# Designing a minibinder for a Serratia condensation domain protein

The target is a condensation domain-containing protein from Serratia marcescens, and the sequence used may represent only part of it.

Target sequence: MLAEIWRELLNVEQVGRHDNFFELGGHSLRAVRLTNRLQQMEWQLPLQTLFANPTLYVVAQQLQRTSEALPPIEALPRDAALPLSFAQQRLWFLTQLEGMSETYHIPLALSLRGELDLPAWRQSLDALYARHEALRSRFITVEGQPQTHILPADALPLTVHDLRGQQDAQSRARQLAQHLAEAPFELSSGPLVRAALLRLADEEHLFLLTCHHIVSDGWSTGILLRELGVLYDAFRRGE

The binder is a 74-residue miniprotein with three helices and two strands.

Starting design: GEEEIVEFNLKILKDAVESGEESGEELFEMRSLLLNLVKDDPEMYKELKEKMDEYMRENVSDLSEIGGIFIFLV

A model of the two together, with the target as the first chain:
Amino acid sequence: MLAEIWRELLNVEQVGRHDNFFELGGHSLRAVRLTNRLQQMEWQLPLQTLFANPTLYVVAQQLQRTSEALPPIEALPRDAALPLSFAQQRLWFLTQLEGMSETYHIPLALSLRGELDLPAWRQSLDALYARHEALRSRFITVEGQPQTHILPADALPLTVHDLRGQQDAQSRARQLAQHLAEAPFELSSGPLVRAALLRLADEEHLFLLTCHHIVSDGWSTGILLRELGVLYDAFRRGE
Amino acid sequence: GEEEIVEFNLKILKDAVESGEESGEELFEMRSLLLNLVKDDPEMYKELKEKMDEYMRENVSDLSEIGGIFIFLV
């Protein structure tokens, strides 16, 4: 099991029990990917432990089974309510506590310099939103238990603000960014993602996007940015 | 302790940024994965997120160029 994961993550054909993760081409990102994948498989490996003792044999000895108990996972039709994973149930519960929602908000702020094709940018966001069902999740409560429902593939929530020429544009942009990052999400209704586009000058925009961690796994943020770029380039060329 | 875990995970991100070997996309992936490792502890999650975001804003500038648009982290 561990050797197979190492072969996959490191893209090598053979892994011996005395091989060192970092000598086989592992680096920090691959180390963090390994630890996350083990956690998804209900194994705990502290990141510090991997860096301190990175041989397959020693790492295998230090793996610990997580002792979490999960409710039975039922197979449900796609158009019906879906169960939450244990990790999602914990985030759902934590989000219910005393306005803890903003703790798990993942904000992103990007400066876009150049002549932006706004229709292509909007089309790209909508296509990405349609493609990724996780971003369209909401979590309704039935008999005290949360269930996942998928919203229709409508437009990704985007507000557009033209701040050009305003004396307080920077202060207003800061207020909008803070609001987008901190405003609560309603997990039961969704959407659990939102965006804003602020025009600061003819060729300067600030793109803001916030999602809740419960709908974004640790890999999706980077992948979402890559896909947005590919989609934008395609749509602005008419493809 | 919890502080030790936060500082170690932050150091991993800092080292990746300083190395210059990771793309902007890969740095965001690392950020997300590091947060995922501590998500069960809200105080640790918040502290790590704030420290990583502050560090990236100050030390990561150019992310990419697509379709004549230059993209920067803010």

The site spans the target's helices around L29, R90 and R226 and its strand from H105 to R113. All structures and outcomes here are computed predictions of the interface, and none is measured. Each round mutates the working design, the best one so far, and is compared with it. Mutations always refer to the binder.

## Helix 2 and strand 1

Problem 1. Binder E25, in helix 2, lies against target G222 and forms a salt bridge with target R226. How is E25L predicted to affect complex formation?

Solution. Complex formation is predicted to be favored, and E25L enters the working design. Leucine gives up the salt bridge and rests against target L225, which binder F28 stops touching. Nonpolar contact probably pays better here than an ion pair that must compete with water.

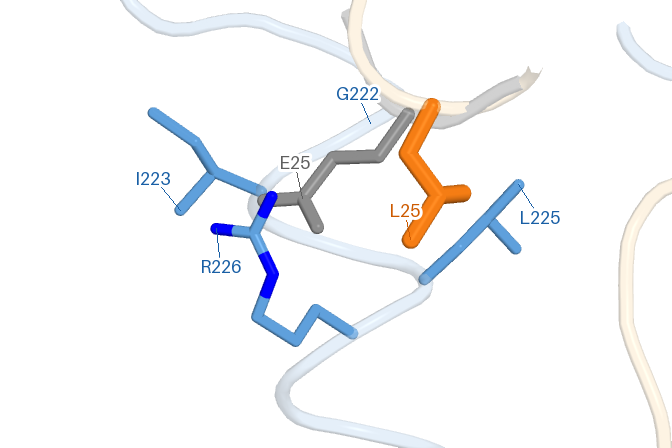
E25L near target G222, L225 and R226, with the old side chain gray, the new one orange and target residues blue. Dashes in these pictures mark polar contacts in a single prediction; the text counts only contacts that most of the models share.

Problem 2. Binder S64, in strand 1, has no consistent contact with the target. What is the binding verdict on S64M?

Solution. Indifferent: no real change is predicted, and serine stays. Methionine only grazes target L225 and G229, probably burying too little surface to matter.

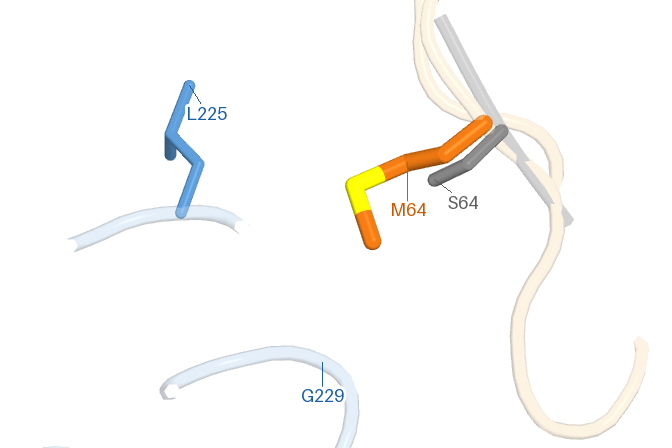
S64M beside target L225 and G229.

## The loop after helix 2

Problem 3. Binder D40, in this loop, forms a salt bridge with target R90. If the binder carried D40N, would its predicted binding get stronger?

Solution. No, it is predicted to weaken greatly, and the variant cannot be placed reliably on the target. Asparagine is about the size of aspartate but neutral, which suggests that the charge matters. D40 stays.

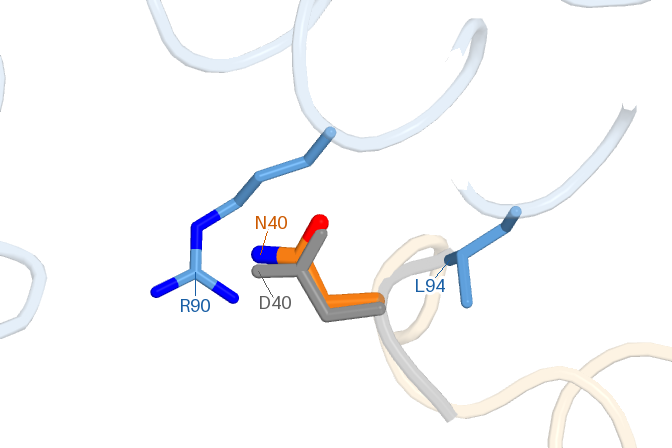
D40N laid onto the earlier pose, near target R90 and L94.

Problem 4. Binder D40 again starts out paired with target R90. Is D40Y a predicted upgrade over the working design?

Solution. No, it is a large predicted downgrade and is dropped. The model again finds no trustworthy arrangement. Tyrosine differs greatly from asparagine in shape, so their shared lack of negative charge is the simplest explanation.

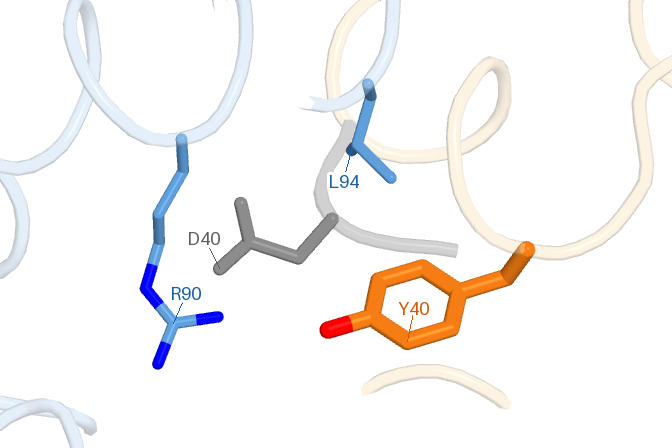
D40Y laid onto the earlier pose, near target R90 and L94.

## Helices 1 and 2 and their neighbors

Problem 5. Binder E4, in helix 1, only brushes target Q48. Does E4A sacrifice predicted binding strength?

Solution. No, predicted strength is preserved, and the working design is unchanged. Alanine brushes the same residue, so this peripheral side chain seems to contribute little.

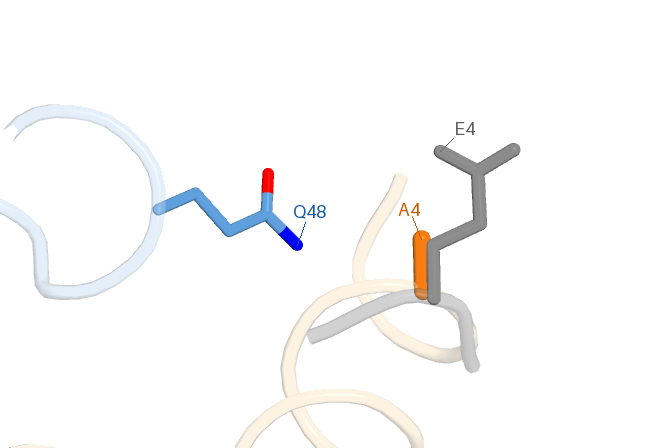
E4A beside target Q48.

Problem 6. Binder S32, in helix 2, sits against target S220, while binder L63, in strand 1, lightly touches target L110. What effect is S32N/L63F predicted to have on complex formation?

Solution. It is predicted to leave complex formation about the same and is not kept. Asparagine skims target I106, H213, G218 and T221, and phenylalanine finds no lasting partner. Neither appears to turn its extra size into firm contact.

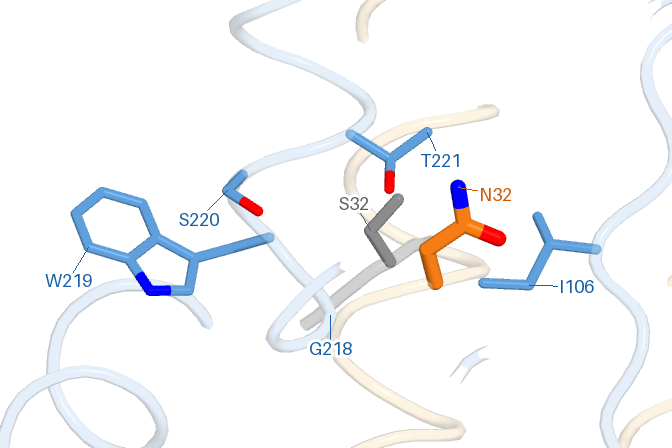
S32N near target I106, G218, S220 and T221.

Problem 7. Binder N9, in helix 1, grazes target L47, and binder L25 rests against target L225. What is the binding verdict on N9Y/L25E?

Solution. Unfavorable: weaker binding is predicted, so the pair is dropped. Tyrosine settles against target L47, while glutamate recovers its salt bridge with target R226 and leaves L225. Undoing round 1 is the likely cost, though the tyrosine's own effect is unknown.

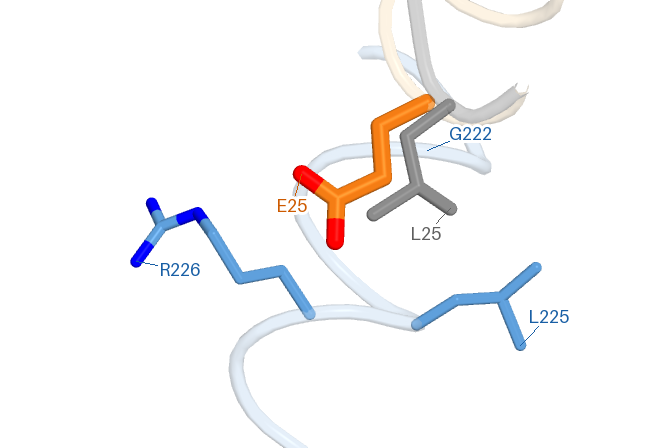
L25E near target G222, L225 and R226.

Problem 8. In helix 2, binder E29 touches target L29 and S220 and forms a salt bridge with target R33. Binder N36 hydrogen-bonds to target N36, Q39 and H213. With E29K/N36Q, would predicted binding get stronger?

Solution. No, it is predicted to weaken sharply, with no dependable placement, and the pair is discarded. Lysine would bring positive charge close to an arginine, and the longer glutamine might overshoot its hydrogen-bond partners. Either could be responsible.

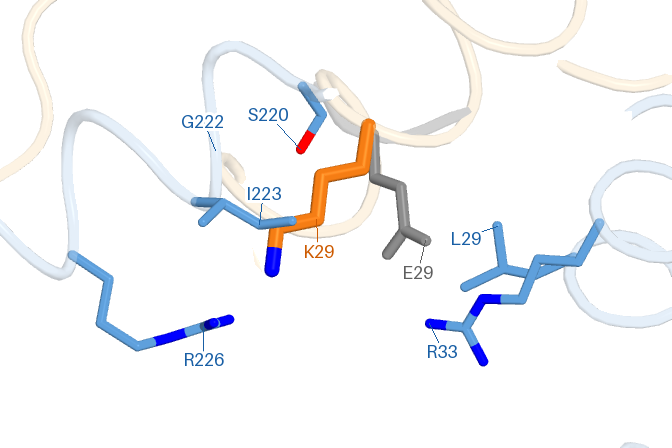
E29K laid onto the earlier pose, near target L29, R33 and R226.

Problem 9. Binder E29 pairs with target R33, binder S32 meets target S220, and binder L37, also in helix 2, lies against target T35 and N36. Is E29Q/S32Y/L37Y a predicted upgrade?

Solution. No, it is a large predicted downgrade and is not adopted. The binder's position becomes uncertain. Removing the charge while adding bulky rings to the contact face may spoil both pairing and fit, but the effects cannot be separated.

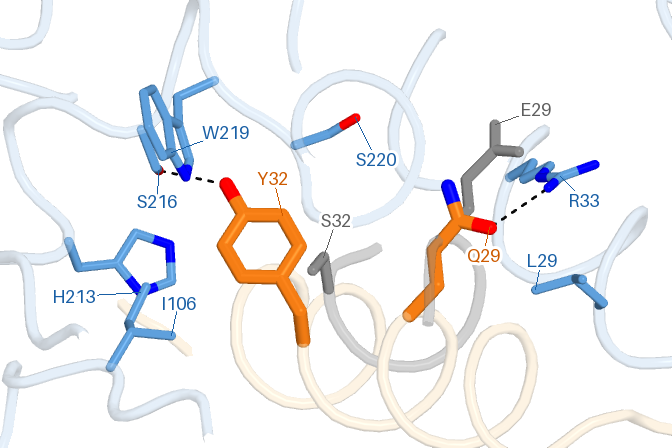
E29Q and S32Y near target L29, R33, H213 and S220.

## The strands and the helical face

Problem 10. Binder L73, in strand 2, makes glancing contact with target L108, A109 and L110. Does L73P sacrifice predicted binding strength?

Solution. No, predicted strength improves, and L73P joins the working design. Proline still only grazes target A109 and L110. Elsewhere, binder S32 gains a hydrogen bond to target T221, and binder I69 loses touch with target E115. Proline's stiffness may adjust how the strand sits, but the local contacts do not explain the gain.

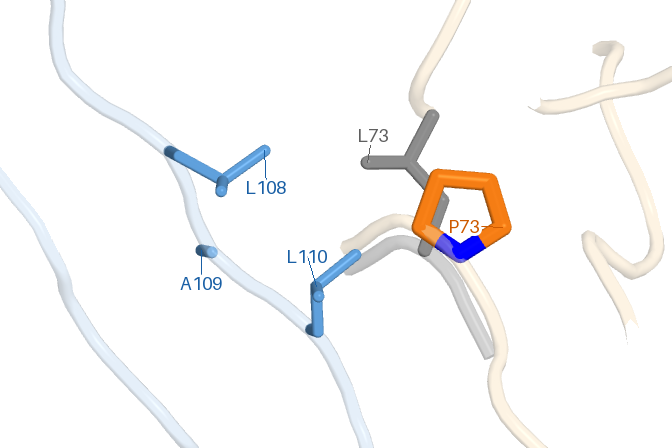
L73P beside target L108, A109 and L110.

Problem 11. Binder L34, in helix 2, touches target V32, and binder D40 pairs with target R90. Binder F72, in strand 2, shares a backbone hydrogen bond with target S111 and leans on target R113. How is L34V/D40E/F72W predicted to affect complex formation?

Solution. Complex formation is predicted to be strongly disfavored, no reliable pose emerges, and the set is dropped. Glutamate keeps the charge, so its extra length could matter. So could valine's poorer fit to a helix or tryptophan's bulk.

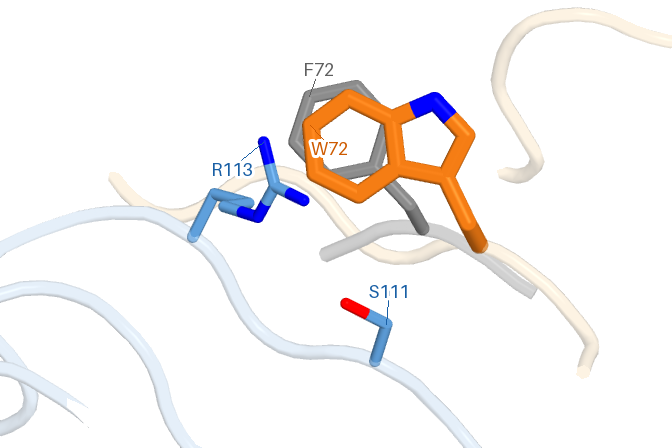
F72W beside target S111 and R113.

Problem 12. Binder F28, in helix 2, contacts target L108 and T221, and binder E29 pairs with target R33. Binder Y45, in helix 3, lies against target T103 and Y104 and hydrogen-bonds to target H213. What is the binding verdict on F28W/E29H/Y45V?

Solution. Unfavorable: much weaker binding is predicted, without a credible placement, so none is kept. The set enlarges one ring, removes an acid and replaces another ring with a short side chain. Any of these might disrupt the interface.

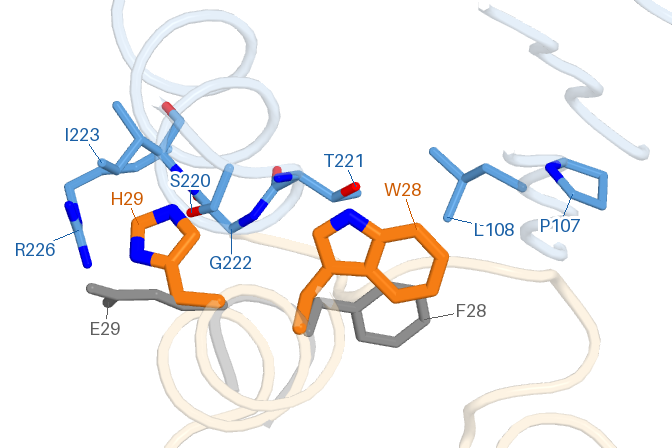
E29H and F28W laid onto the earlier pose, near target L108, T221 and R226.

Problem 13. Binder I66, in strand 1, nestles against target G229 and Y232. If the binder carried I66V, would its predicted binding get stronger?

Solution. No, it is predicted to weaken, and isoleucine stays. Valine instead skims target A109 and A177, binder I69 picks up different partners, and binder G67 loses its backbone hydrogen bond to target R236. Isoleucine's extra carbon may help seat this region against the target helix.

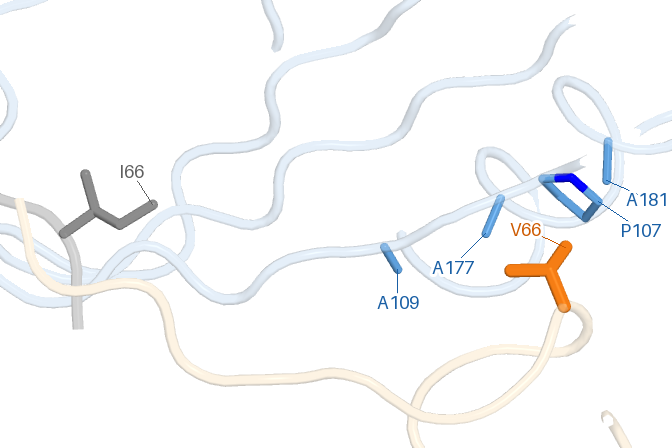
I66V with the old binder laid onto the new pose, near target P107, A109 and A177.

## Across the helices, loops and strand 2

Problem 14. Binder L37 lies against target T35 and N36. Binder P42, in helix 3, contacts target L94, M100 and Y104, and binder P73 grazes target A109 and L110. Is L37Q/P42I/P73L a predicted upgrade?

Solution. Yes, it is a predicted upgrade, and all three mutations carry forward. Glutamine hydrogen-bonds to target T35, isoleucine fits against target Y104 and H213, and the restored leucine makes light contact as before. Binder K39 also gains a backbone hydrogen bond to target H213. Since proline helped at 73 in round 10, the gain probably comes from 37, 42 or both.

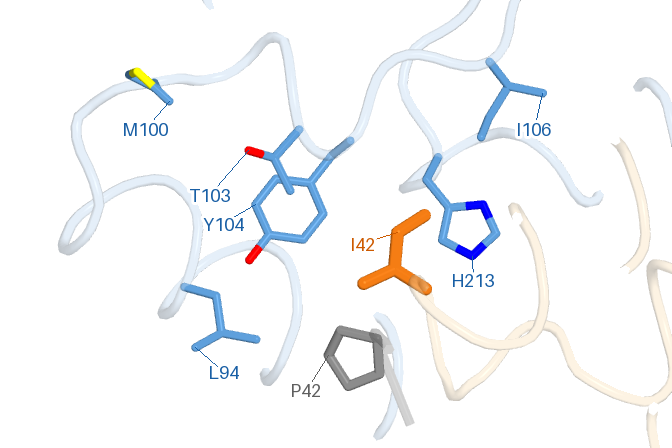
P42I near target L94, M100, Y104 and H213.

Problem 15. Binder L33, in helix 2, lies against target V32, R33 and N36. In the loops, binder K39 hydrogen-bonds through its backbone to target H213, and binder G67 brushes target Y232, D233 and R236. Does L33I/K39F/G67I sacrifice predicted binding strength?

Solution. Yes, much of the predicted strength is lost, the pose becomes unreliable, and the set is dropped. Isoleucine may strain a turn that suits glycine or fit helix 2 less well than leucine, and phenylalanine may crowd its loop. No single cause is isolated.

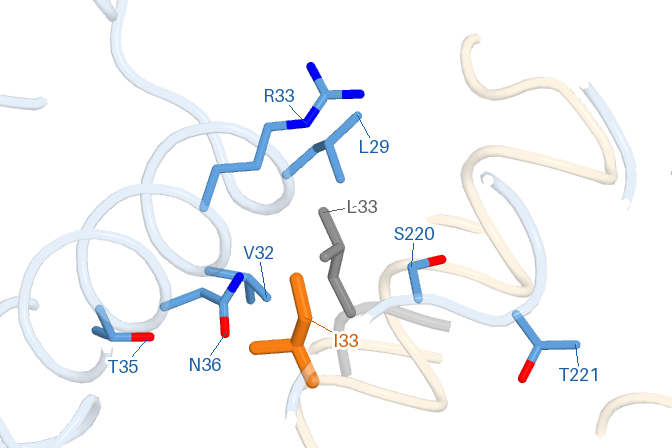
L33I near target V32, R33 and N36.

Problem 16. Binder E29 now forms salt bridges with target R33 and R226, and binder L73 skims target L108, A109 and L110. What is the predicted effect of E29K/L73Q on complex formation?

Solution. It is predicted to be strongly disfavored, and the pair is discarded. The binder shifts: lysine lies against target G222 with the salt bridges gone, glutamine hydrogen-bonds to target S111, and binder L25 leaves target L225 and R226. Charge reversal is the likelier cause, since every variant lacking E29 fares badly, though that position never changes alone.

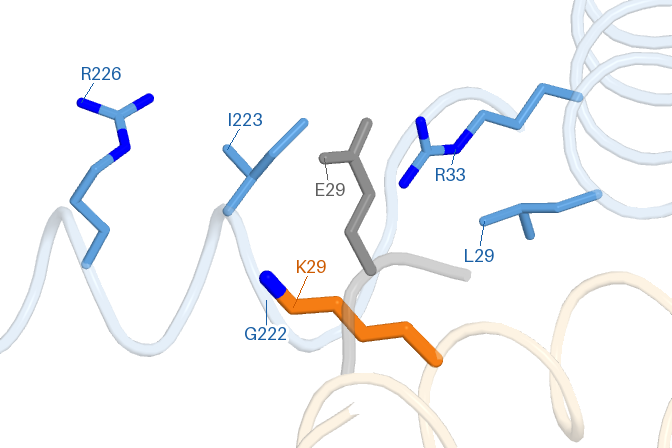
E29K near target L29, R33, G222 and R226.

Problem 17. Binder F8, in helix 1, rests against target L47, Q48 and F51. Binder F70, in strand 2, shares a backbone hydrogen bond with target R113. What is the binding verdict on F8L/F70K?

Solution. Favorable: stronger binding is predicted, and both mutations are kept. Leucine makes no consistent target contact, while lysine preserves the backbone bond. Lysine may suit an exposed position better than phenylalanine, but the contacts do not explain the gain or assign it to either mutation.

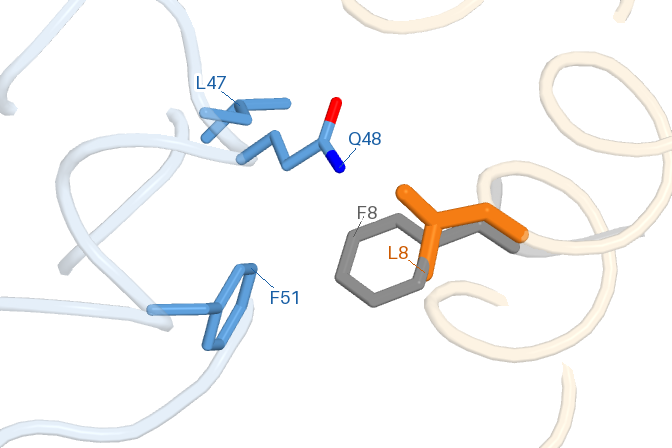
F8L near target L47, Q48 and F51.

## What the predictions favor at this site

The best design carries F8L/E25L/L37Q/P42I/F70K. It is predicted to bind far better than the start, with a confidently modelled interface.

Final design: GEEEIVELNLKILKDAVESGEESGLELFEMRSLLLNQVKDDIEMYKELKEKMDEYMRENVSDLSEIGGIKIFLV

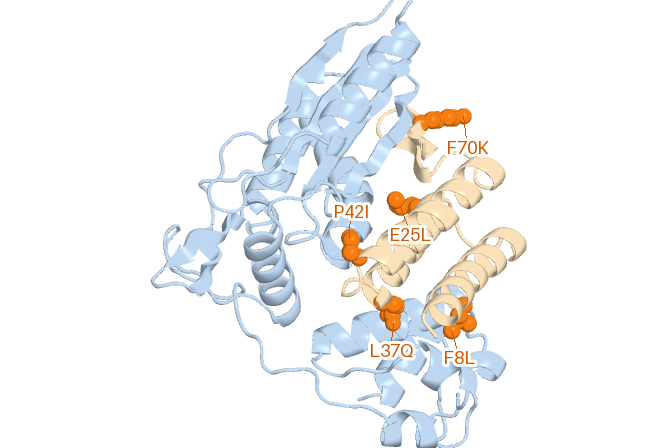
The final complex, with the target pale blue, the binder pale orange and side chains that differ from the start as orange spheres.

Along helix 2, the predictions favor leucine at binder position 25, against target L225, and glutamate at 29, between target R33 and R226. Nonpolar binder F28, M30 and L33 complete this face, and binder I12 covers target L47 and F51. Binder I42 and Y45 supply nonpolar and aromatic surface around target H213, although I42, like Q37, is supported only as part of a group.

Strand 2 pairs with the target's strand through the backbones of binder K70 and F72, continued by V74. Beside it, the predictions favor keeping full-sized nonpolar side chains: binder I66 against target Y232, and binder I69 and I71 around target L112. Binder positions 4 and 64 appear tolerant.

The predictions argue against shortening binder I66 or replacing binder D40 with a neutral residue, even though its salt bridge to target R90 is not a steady feature of the final model. With less certainty, because the mutations come in groups, they also disfavor removing the negative charge at binder position 29 or adding bulky rings to the contact face of helix 2.